The target is proline racemase, with this sequence: MIYDAENTFLWQKDVASVGTGGIDSDVVYLGKGDAVQPLWLAVTVSAPLSDDATVTVETSEKETMAGKKTLGTFTLAKGERKLAAKLPVGVLGYVRVHVAAASGTLGAAKMNAVLVLDTDL

The starting binder is a nanobody, numbered sequentially along its chain: QVQLVESGGGLVRTGGSLRLSCAASGSGYMILKVKWYRQAPGLQREWIATIRMFGSTEYASSVEGRFTGSRENEETVYLYLNNLEPEDTAVYYCEVRLARARRSYWGQGTQVTVSS

Backbone model:
Amino acid sequence: MIYDAENTFLWQKDVASVGTGGIDSDVVYLGKGDAVQPLWLAVTVSAPLSDDATVTVETSEKETMAGKKTLGTFTLAKGERKLAAKLPVGVLGYVRVHVAAASGTLGAAKMNAVLVLDTDL
Amino acid sequence: QVQLVESGGGLVRTGGSLRLSCAASGSGYMILKVKWYRQAPGLQREWIATIRMFGSTEYASSVEGRFTGSRENEETVYLYLNNLEPEDTAVYYCEVRLARARRSYWGQGTQVTVSS
């Protein structure tokens, strides 16, 4: 069961200078294959972003993320403060998110990105 | 550790308004869901509202139209109590579900007293 900081990609991450090159989150180990219950990616920001944020879910068999594959990409639109998306299928063991601005920078905000088991969001 | 604080209770006349707050303080928590309950003396605790971060806000029929929940930020949720009646007199509690927690957290309650 996922229940603590082990399910956290980003926590209070300052994203003010995040541009098109983006940043990588912490790596979370989920094990190979899909969870019995769906997991949800929940993303929030402390202030509206200056640009769209692309949140890309990546997976690898290795904690280093070597040989990573993209599972899915989601957009937290400029001006919005929250995004929830079902975690894509195909997890190879380790997972992280890569967060990038669409064209400029994300602006003054702090970002949380977490996995949530509770389906009544 | 999570410190969950309800506040905003008090004494108000019939027809008056109060704003209750439910805040999770400490190491920067993310509230996913808040349920508000109230308990009048001698009665069972009654669910009155559910405020979700991503989904809809729901109300018990006894308060719908008079009470409004709103999310201030990741750490604070408000419940606006309008057109209060003596029957609304109770201790009001929030139960908070946090993003990284295995369980819900309860506050100690805030007293609302509505006089005629």
């Amino acid at each position: 069961m996922i229940y603590d900081a082990e399910n956290t990609f980003l926590w209070q991450k300052d994203v003010a200078s995040v541009g098109t090159g983006g940043i990588d989150s912490d790596v979370v180990y989920l094990g190979k294959g899909d969870a019995v219950q769906p997991l949800w990616l929940a993303v929030t920001v402390s202030a509206p972003l200056s640009d769209d944020a692309t949140v890309t879910v990546e997976t690898s068999e290795k904690e280093t993320m070597a040989g990573k594959k993209t599972l899915g990409t989601f957009t937290l639109a400029k001006g919005e403060r929250k995004l929830a998306a079902k975690l894509p299928v195909g997890v190879l063991g380790y997972v992280r998110v890569h967060v990038a601005a669409a064209s400029g920078t994300l602006g003054a905000a702090k970002m949380n990105a977490v996995l949530v088991l509770d389906t009544d969001l | 550790q999570v410190q969950l604080v309800e506040s905003g209770g008090g004494l108000v006349r019939t027809g008056g308004s109060l704003r209750l707050s439910c805040a999770a303080s400490g190491s920067g928590y993310m509230i996913l869901k808040v349920k508000w309950y109230r308990q009048a003396p001698g009665l069972q605790r009654e669910w009155i509202a559910t405020i979700r971060m991503f989904g809809s806000t729901e109300y018990a029929s006894s308060v719908e139209g008079r009470f409004t929940g709103s999310r201030e930020n990741e750490e604070t949720v408000y419940l606006y109590l309008n057109n209060l009646e003596p029957e609304d007199t109770a201790v009001y509690y929030c139960e908070v579900r946090l993003a990284r927690a295995r369980r819900s957290y309860w506050g100690q309650g805030t007293q609302v007293t509505v006089s005629s």

All structures and binding outcomes here are computational predictions, and none has been measured.

Q: Round 1 brings S27I, M53E, F54V and R97K to the binder. S27 in CDR1 has no regular partner, and R97 in CDR3 pairs with target D118. In CDR2, M53 touches target T44 and K82, while F54 lies against target A42, K82, L83, A84 and L121. How do these mutations fare?

A: The calculation strongly disfavors them, so the starting design remains the template, the design we build on. No reliable pose emerges. Shrinking an aromatic ring and putting a charge beside it may spoil a largely nonpolar contact, though no single mutation can be blamed.

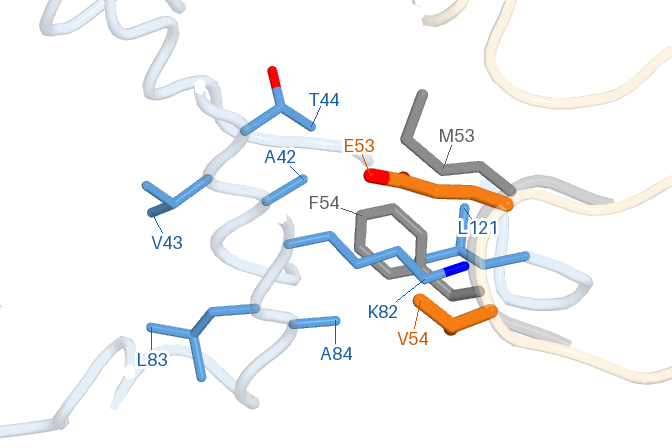
F54V and M53E overlaid on the template pose near target A42, T44 and K82, with old side chains gray, new ones orange and target residues blue. Throughout, dashed lines are the polar contacts of just the one model drawn; some don't hold up in repeat predictions, and the text doesn't count them.

Q: What about G28E, R52L, G55P and R100E in round 2? Binder G28 and G55 make backbone hydrogen bonds to target W11 and L121, respectively. R52 forms a salt bridge with target D120, and R100 rests on target W11 and V114.

A: This set is strongly disfavored and cannot be placed with confidence. Proline lacks an amide hydrogen and restricts the backbone, which could disturb CDR2. Losing arginines and adding glutamates may also suit the target's acidic tail poorly.

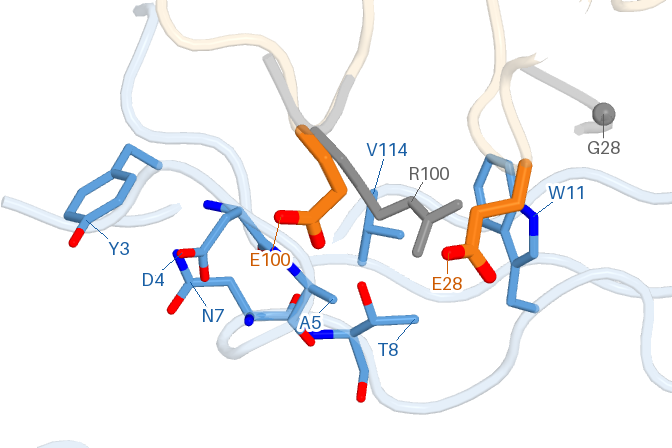
R100E and G28E overlaid on the template pose near target T8, W11 and V114.

Q: Round 3 changes only CDR3, with R97K and R100L. The first arginine pairs with target D118, and the second leans on target W11 and V114. What happens?

A: The pair is disfavored, and its pose is uncertain. Lysine keeps the charge, whereas leucine gives up both charge and reach, so R100L is the likelier cause, although it is not tested alone.

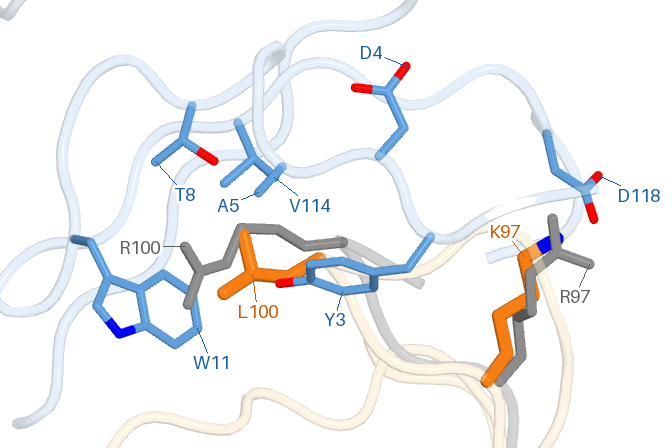
R100L and R97K with target W11, V114 and D118.

Q: Binder G28 hydrogen-bonds through its backbone to target W11, and R102 in CDR3 lies against target Y3. How does round 4 go with G28H and R102W?

A: The calculation disfavors it, and the template stands. Aromatic rings can stack on one another, but there is no dependable pose to show what these do, so contacts cannot explain the result.

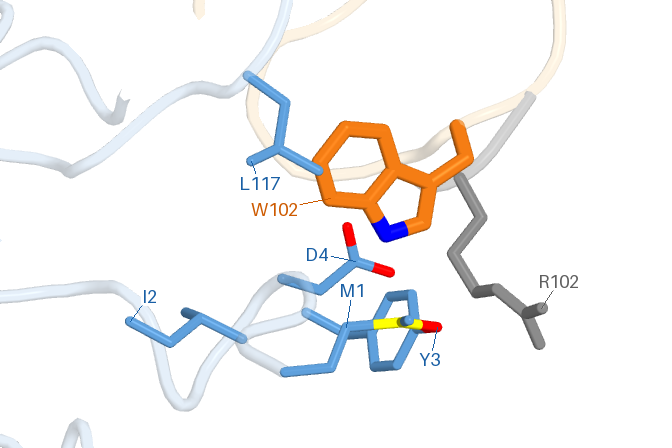
R102W with target I2, Y3 and D4.

Q: Round 5 combines M53R and R102F. Binder M53 touches target T44 and bonds through its backbone to target K82, while R102 meets target Y3. What do you expect?

A: The variant is strongly disfavored and has no convincing placement. An arginine at binder position 53 might be repelled by target K82, though the charge lost at 102 could also matter.

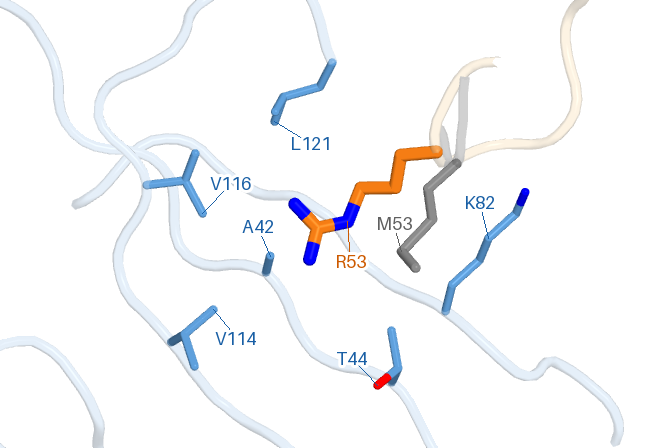
M53R overlaid on the template pose near target T44, K82 and L121.

Q: In CDR1, K33 forms salt bridges with target D118 and D120. In CDR3, A101 just grazes target Y3. What do K33S and A101G do in round 6?

A: The calculation is essentially indifferent, and the template is kept. Binder S33 has no lasting contact, R52 lets go of target D120 and L121, and F54 loses its backbone bond to target L121. In exchange, binder G101 bonds backbone to backbone with target Y3, and R97 picks up target D120. The gains and losses appear to cancel.

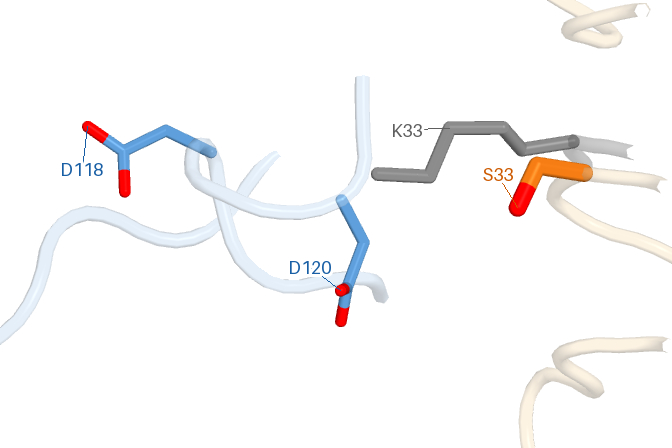
K33S with target D118 and D120.

Q: Round 7 tries K33R and R97T. Both original binder residues pair with target D118, and K33 also pairs with target D120. Where does this leave the design?

A: It is neither favored nor disfavored, so neither mutation is carried forward. Binder R33 keeps the salt bridges and adds a hydrogen bond to the backbone of target D120, while T97 hardly reaches target D118. Binder V2 and R100 gain contact with target I2 and Y3, respectively, perhaps helping to offset the lost charge.

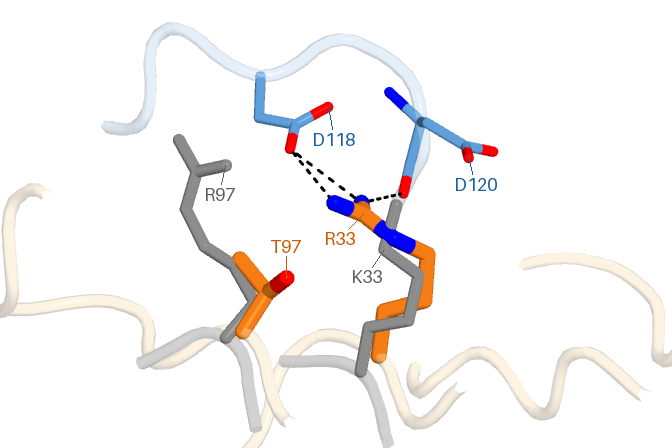
K33R and R97T with target D118 and D120.

Q: Binder M30, in CDR1, lies across target W11, T44 and N112. M53 touches target T44 and K82, F54 covers the patch around target A42 and A84, and R102 meets target Y3. How do M30Y, M53R, F54L and R102V fare in round 8?

A: They are strongly disfavored by the calculation, which finds no trustworthy pose. Tyrosine is stiffer than methionine, leucine lacks phenylalanine's flat face, and arginine again brings positive charge toward target K82. Any of these could contribute.

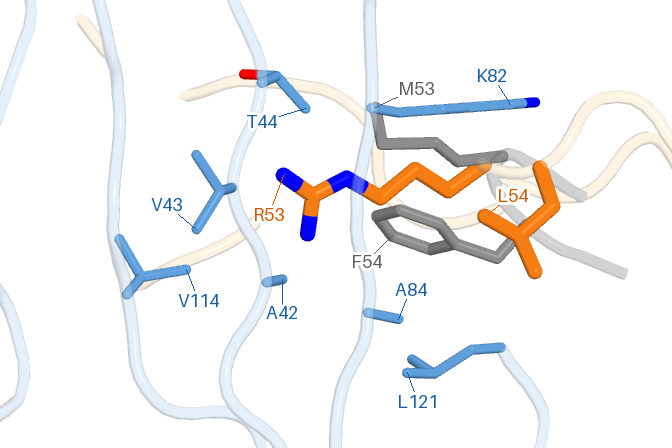
F54L and M53R overlaid on the template pose near target A42, K82 and A84.

Q: Round 9 makes S27I, M30T, R52Y and F54Y. Binder S27 has no regular contact, M30 sits on target W11, T44 and N112, R52 holds target D120 and L121, and F54 faces the patch around target A42 and A84. What is the verdict?

A: The calculation strongly disfavors the set and leaves its pose unresolved. Threonine has less reach than methionine, tyrosine at 52 cannot form a salt bridge, and a hydroxyl at 54 may fit poorly among nonpolar groups. Their effects cannot be separated.

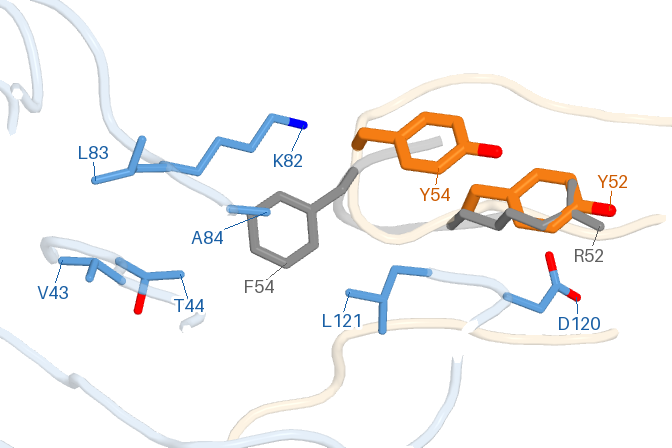
F54Y and R52Y overlaid on the template pose near target A84, D120 and L121.

Q: What follows from G28W and M53I in round 10? Binder G28 offers target W11 a backbone hydrogen bond, while M53 rests on target T44 and makes a backbone bond to target K82.

A: The pair is favored by the calculation and enters the template. Binder W28 now lies against target W11, and I53 keeps the bond to target K82 while leaving T44. Binder A99 also reaches target W11, framework residue E74 hydrogen-bonds to target N112, and R100 loses target V114. Better coverage of the target's tryptophan is a plausible reason, but neither mutation is isolated.

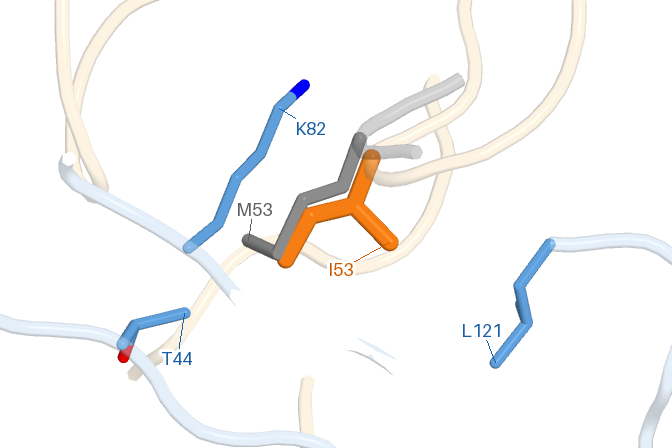
M53I with target T44, K82 and L121.

Q: In CDR3, L98 brushes target I2 and A99 sits against target W11. How does round 11 turn out with the larger side chains of L98W and A99M?

A: It is strongly disfavored, so the round 10 template stays. No pose is reliable. The loop may have little room for extra bulk beside target W11, or the larger residues may change its shape.

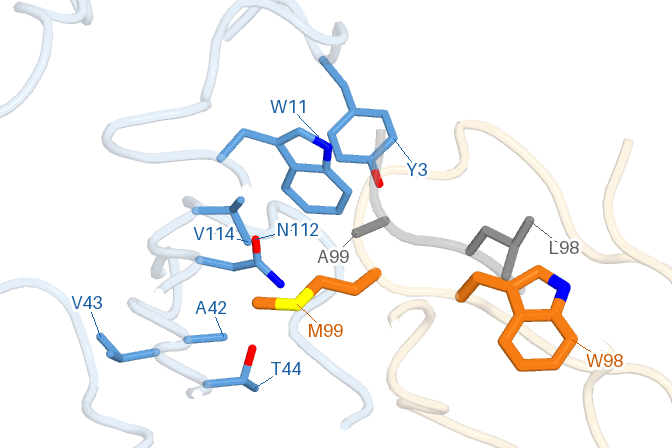
A99M and L98W with target Y3, W11 and V114.

Q: Round 12 pairs K33R with S104N. Binder K33 forms salt bridges with target D118 and D120 and bonds to the latter's backbone. S104, in CDR3, has no consistent partner. Which way does it go?

A: The calculation favors this variant, and it becomes the template. Binder R33 retains the salt bridges without the backbone bond, and N104 remains unengaged. Binder W28 spreads onto target T44, V45 and M111, while E74 loses hydrogen bonds to target T44 and N112. The mutated residues' own contacts do not explain the gain, and K33R brought none alongside R97T, so the effect may be indirect.

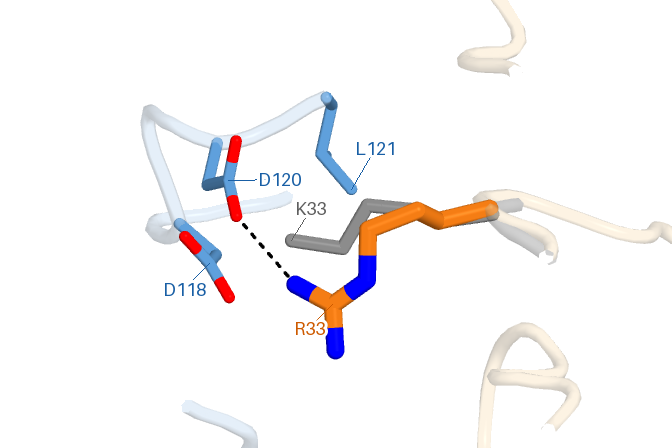
K33R with target D118, D120 and L121.

Q: Binder W28 now touches target Q12, T44 to S46 and K110 to N112. Y29 has no stable contact, R97 meets target I2 and pairs with D118, and A101 skims target I2. What do you predict for W28G, Y29L, R97K and A101E in round 13?

A: They are favored, and all four pass into the template. Binder G28 and L29 only graze the area around target W11 and Q12, K97 leans on target L121, and E101 has no regular partner. Binder E74 regains a hydrogen bond to target T44, and binder R71 no longer sits near the like charge of target K82. Those adjustments may outweigh the lost tryptophan contacts, so a residue that touches a lot need not be essential.

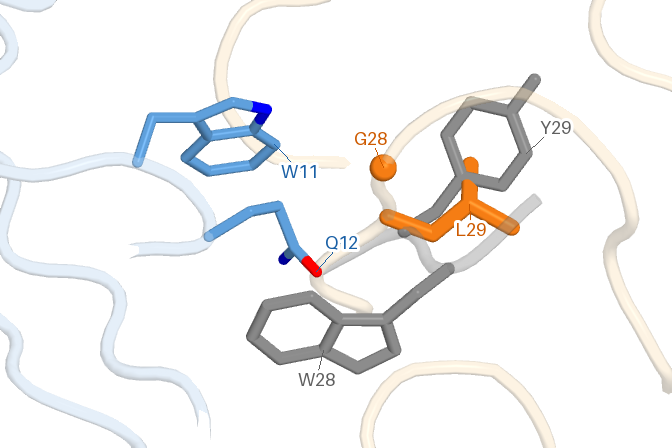
W28G and Y29L near target W11 and Q12, with the old binder overlaid on the new pose.

Q: Round 14 introduces L29Y, M30R, I53L and E101Y. Binder L29 lightly touches target W11, Q12 and N112, and M30 spans target W11, A42, T44, N112 and V114. I53 makes its backbone bond to target K82, and E101 is unengaged. What results?

A: The calculation strongly disfavors the set, and the template is unchanged. The binder adopts a different pose, with R30 and L53 against target W11, Y29 out of steady contact and Y101 skimming target Y3 and D4. A charged arginine probably suits methionine's largely nonpolar site poorly, though the other mutations may contribute.

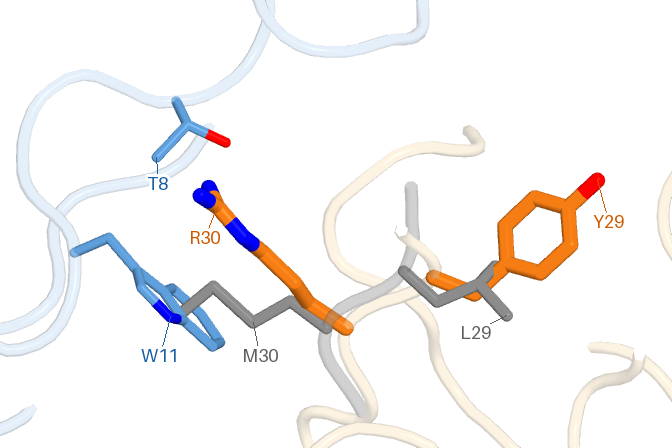
M30R and L29Y near target T8 and W11, with the old binder overlaid on the new pose.

Q: In the template, M30 occupies that same site beside target W11, while R33 now only brushes target D120 and L121. How about M30H and R33N in round 15?

A: This pair is strongly disfavored, with no dependable placement. Histidine's rigid, polar ring may fail to follow the surface as methionine does, and asparagine removes a positive charge near the target's acidic tail.

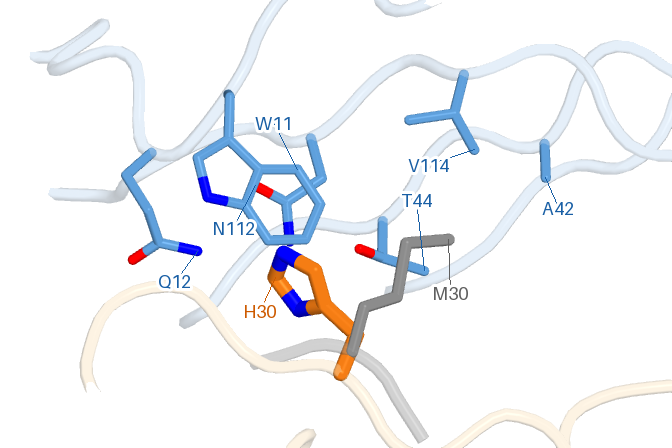
M30H overlaid on the template pose near target W11, A42, T44 and V114.

Q: Round 16 makes L29Y, where leucine grazes target W11, Q12 and N112, and M30I, where methionine spans target W11, A42, T44, N112 and V114. Position 30 stays nonpolar, so what do you expect?

A: The variant is strongly disfavored by the calculation. Binder I30 keeps target W11 and N112 but loses A42, T44 and V114. Binder Y29 just reaches target W11, and F54 gains contact with target L121. Since earlier templates carry Y29, suspicion falls on isoleucine, whose shorter, branched shape seems unable to span the site.

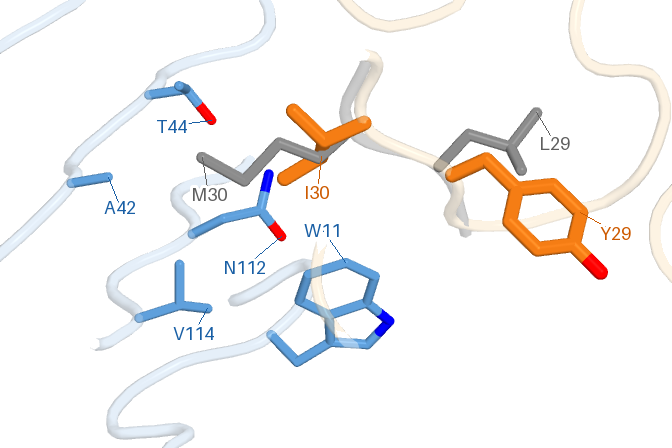
M30I and L29Y with target W11, A42, T44, N112 and V114.

Q: Binder L32, in CDR1, rests on target L121. F54 covers target A42, K82, L83 and A84 and bonds backbone to backbone with target L121. What do L32F and F54E bring in round 17?

A: The calculation strongly disfavors them, and the template stays. The pose shifts, with binder E54 touching target R81 and forming a salt bridge with target K82. Binder F32 reaches target V114, V116 and L121, and R33 and I53 also gain contact with target L121. However, binder M30 loses target A42, T44 and V114. The new contacts apparently cannot repay the nonpolar packing lost at binder positions 54 and 30.

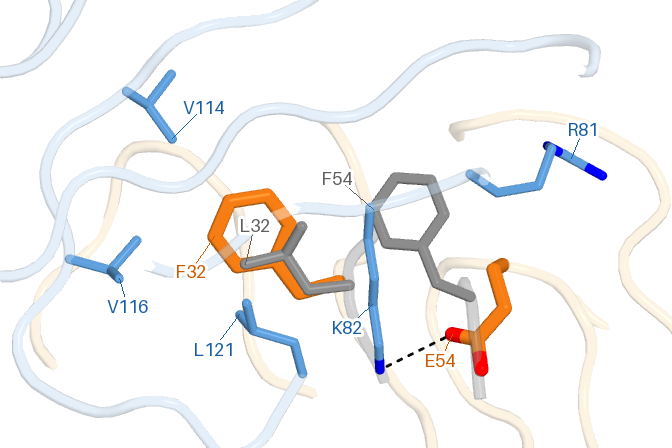
F54E and L32F near target R81, K82, V116 and L121, with the old binder overlaid on the new pose.

The best design is the round 13 template, which carries Y29L, K33R, M53I, R97K, A101E and S104N, with glycine restored at 28. The calculation strongly favors it over the start, although its predicted interface is only moderately confident.

Its sequence is: QVQLVESGGGLVRTGGSLRLSCAASGSGLMILRVKWYRQAPGLQREWIATIRIFGSTEYASSVEGRFTGSRENEETVYLYLNNLEPEDTAVYYCEVKLARERRNYWGQGTQVTVSS

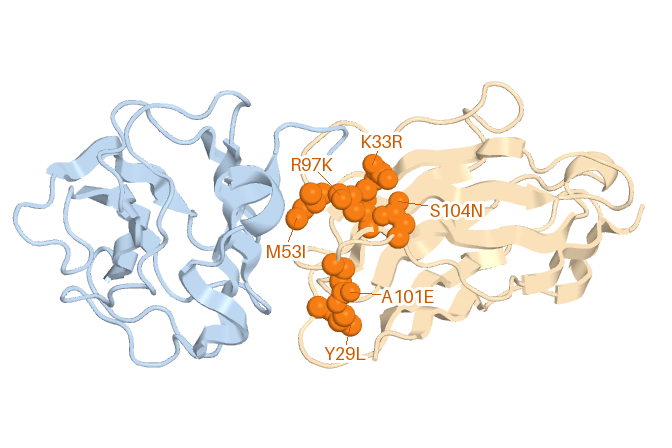
The whole final complex, with the target pale blue, the binder pale orange and side chains that differ from the start as orange spheres.

What, then, does this target want? The predictions favor a long, flexible, nonpolar methionine at binder position 30, spanning target W11, A42, T44, N112 and V114, and a phenylalanine at 54 against target A42 and K82 to A84. Every variant replacing either is strongly disfavored, though always in company with other mutations.

Around these, the favored design uses the backbone of binder I53, F54 and G55 to hydrogen-bond with target K82 and L121. Positively charged R52 pairs with target D120, while binder L32 and K97 rest on target L121. Small A99 and long R100 cover target W11, with R100 also bonding to target T8, and the framework's E74 hydrogen-bonds to target T44 and N112.

Binder positions 28, 33 and 97 appear more forgiving. The predictions argue against charged residues at 30, 53 or 54, extra bulk at 98 and 99 together, and assuming that a similar side chain can stand in for M30 or F54.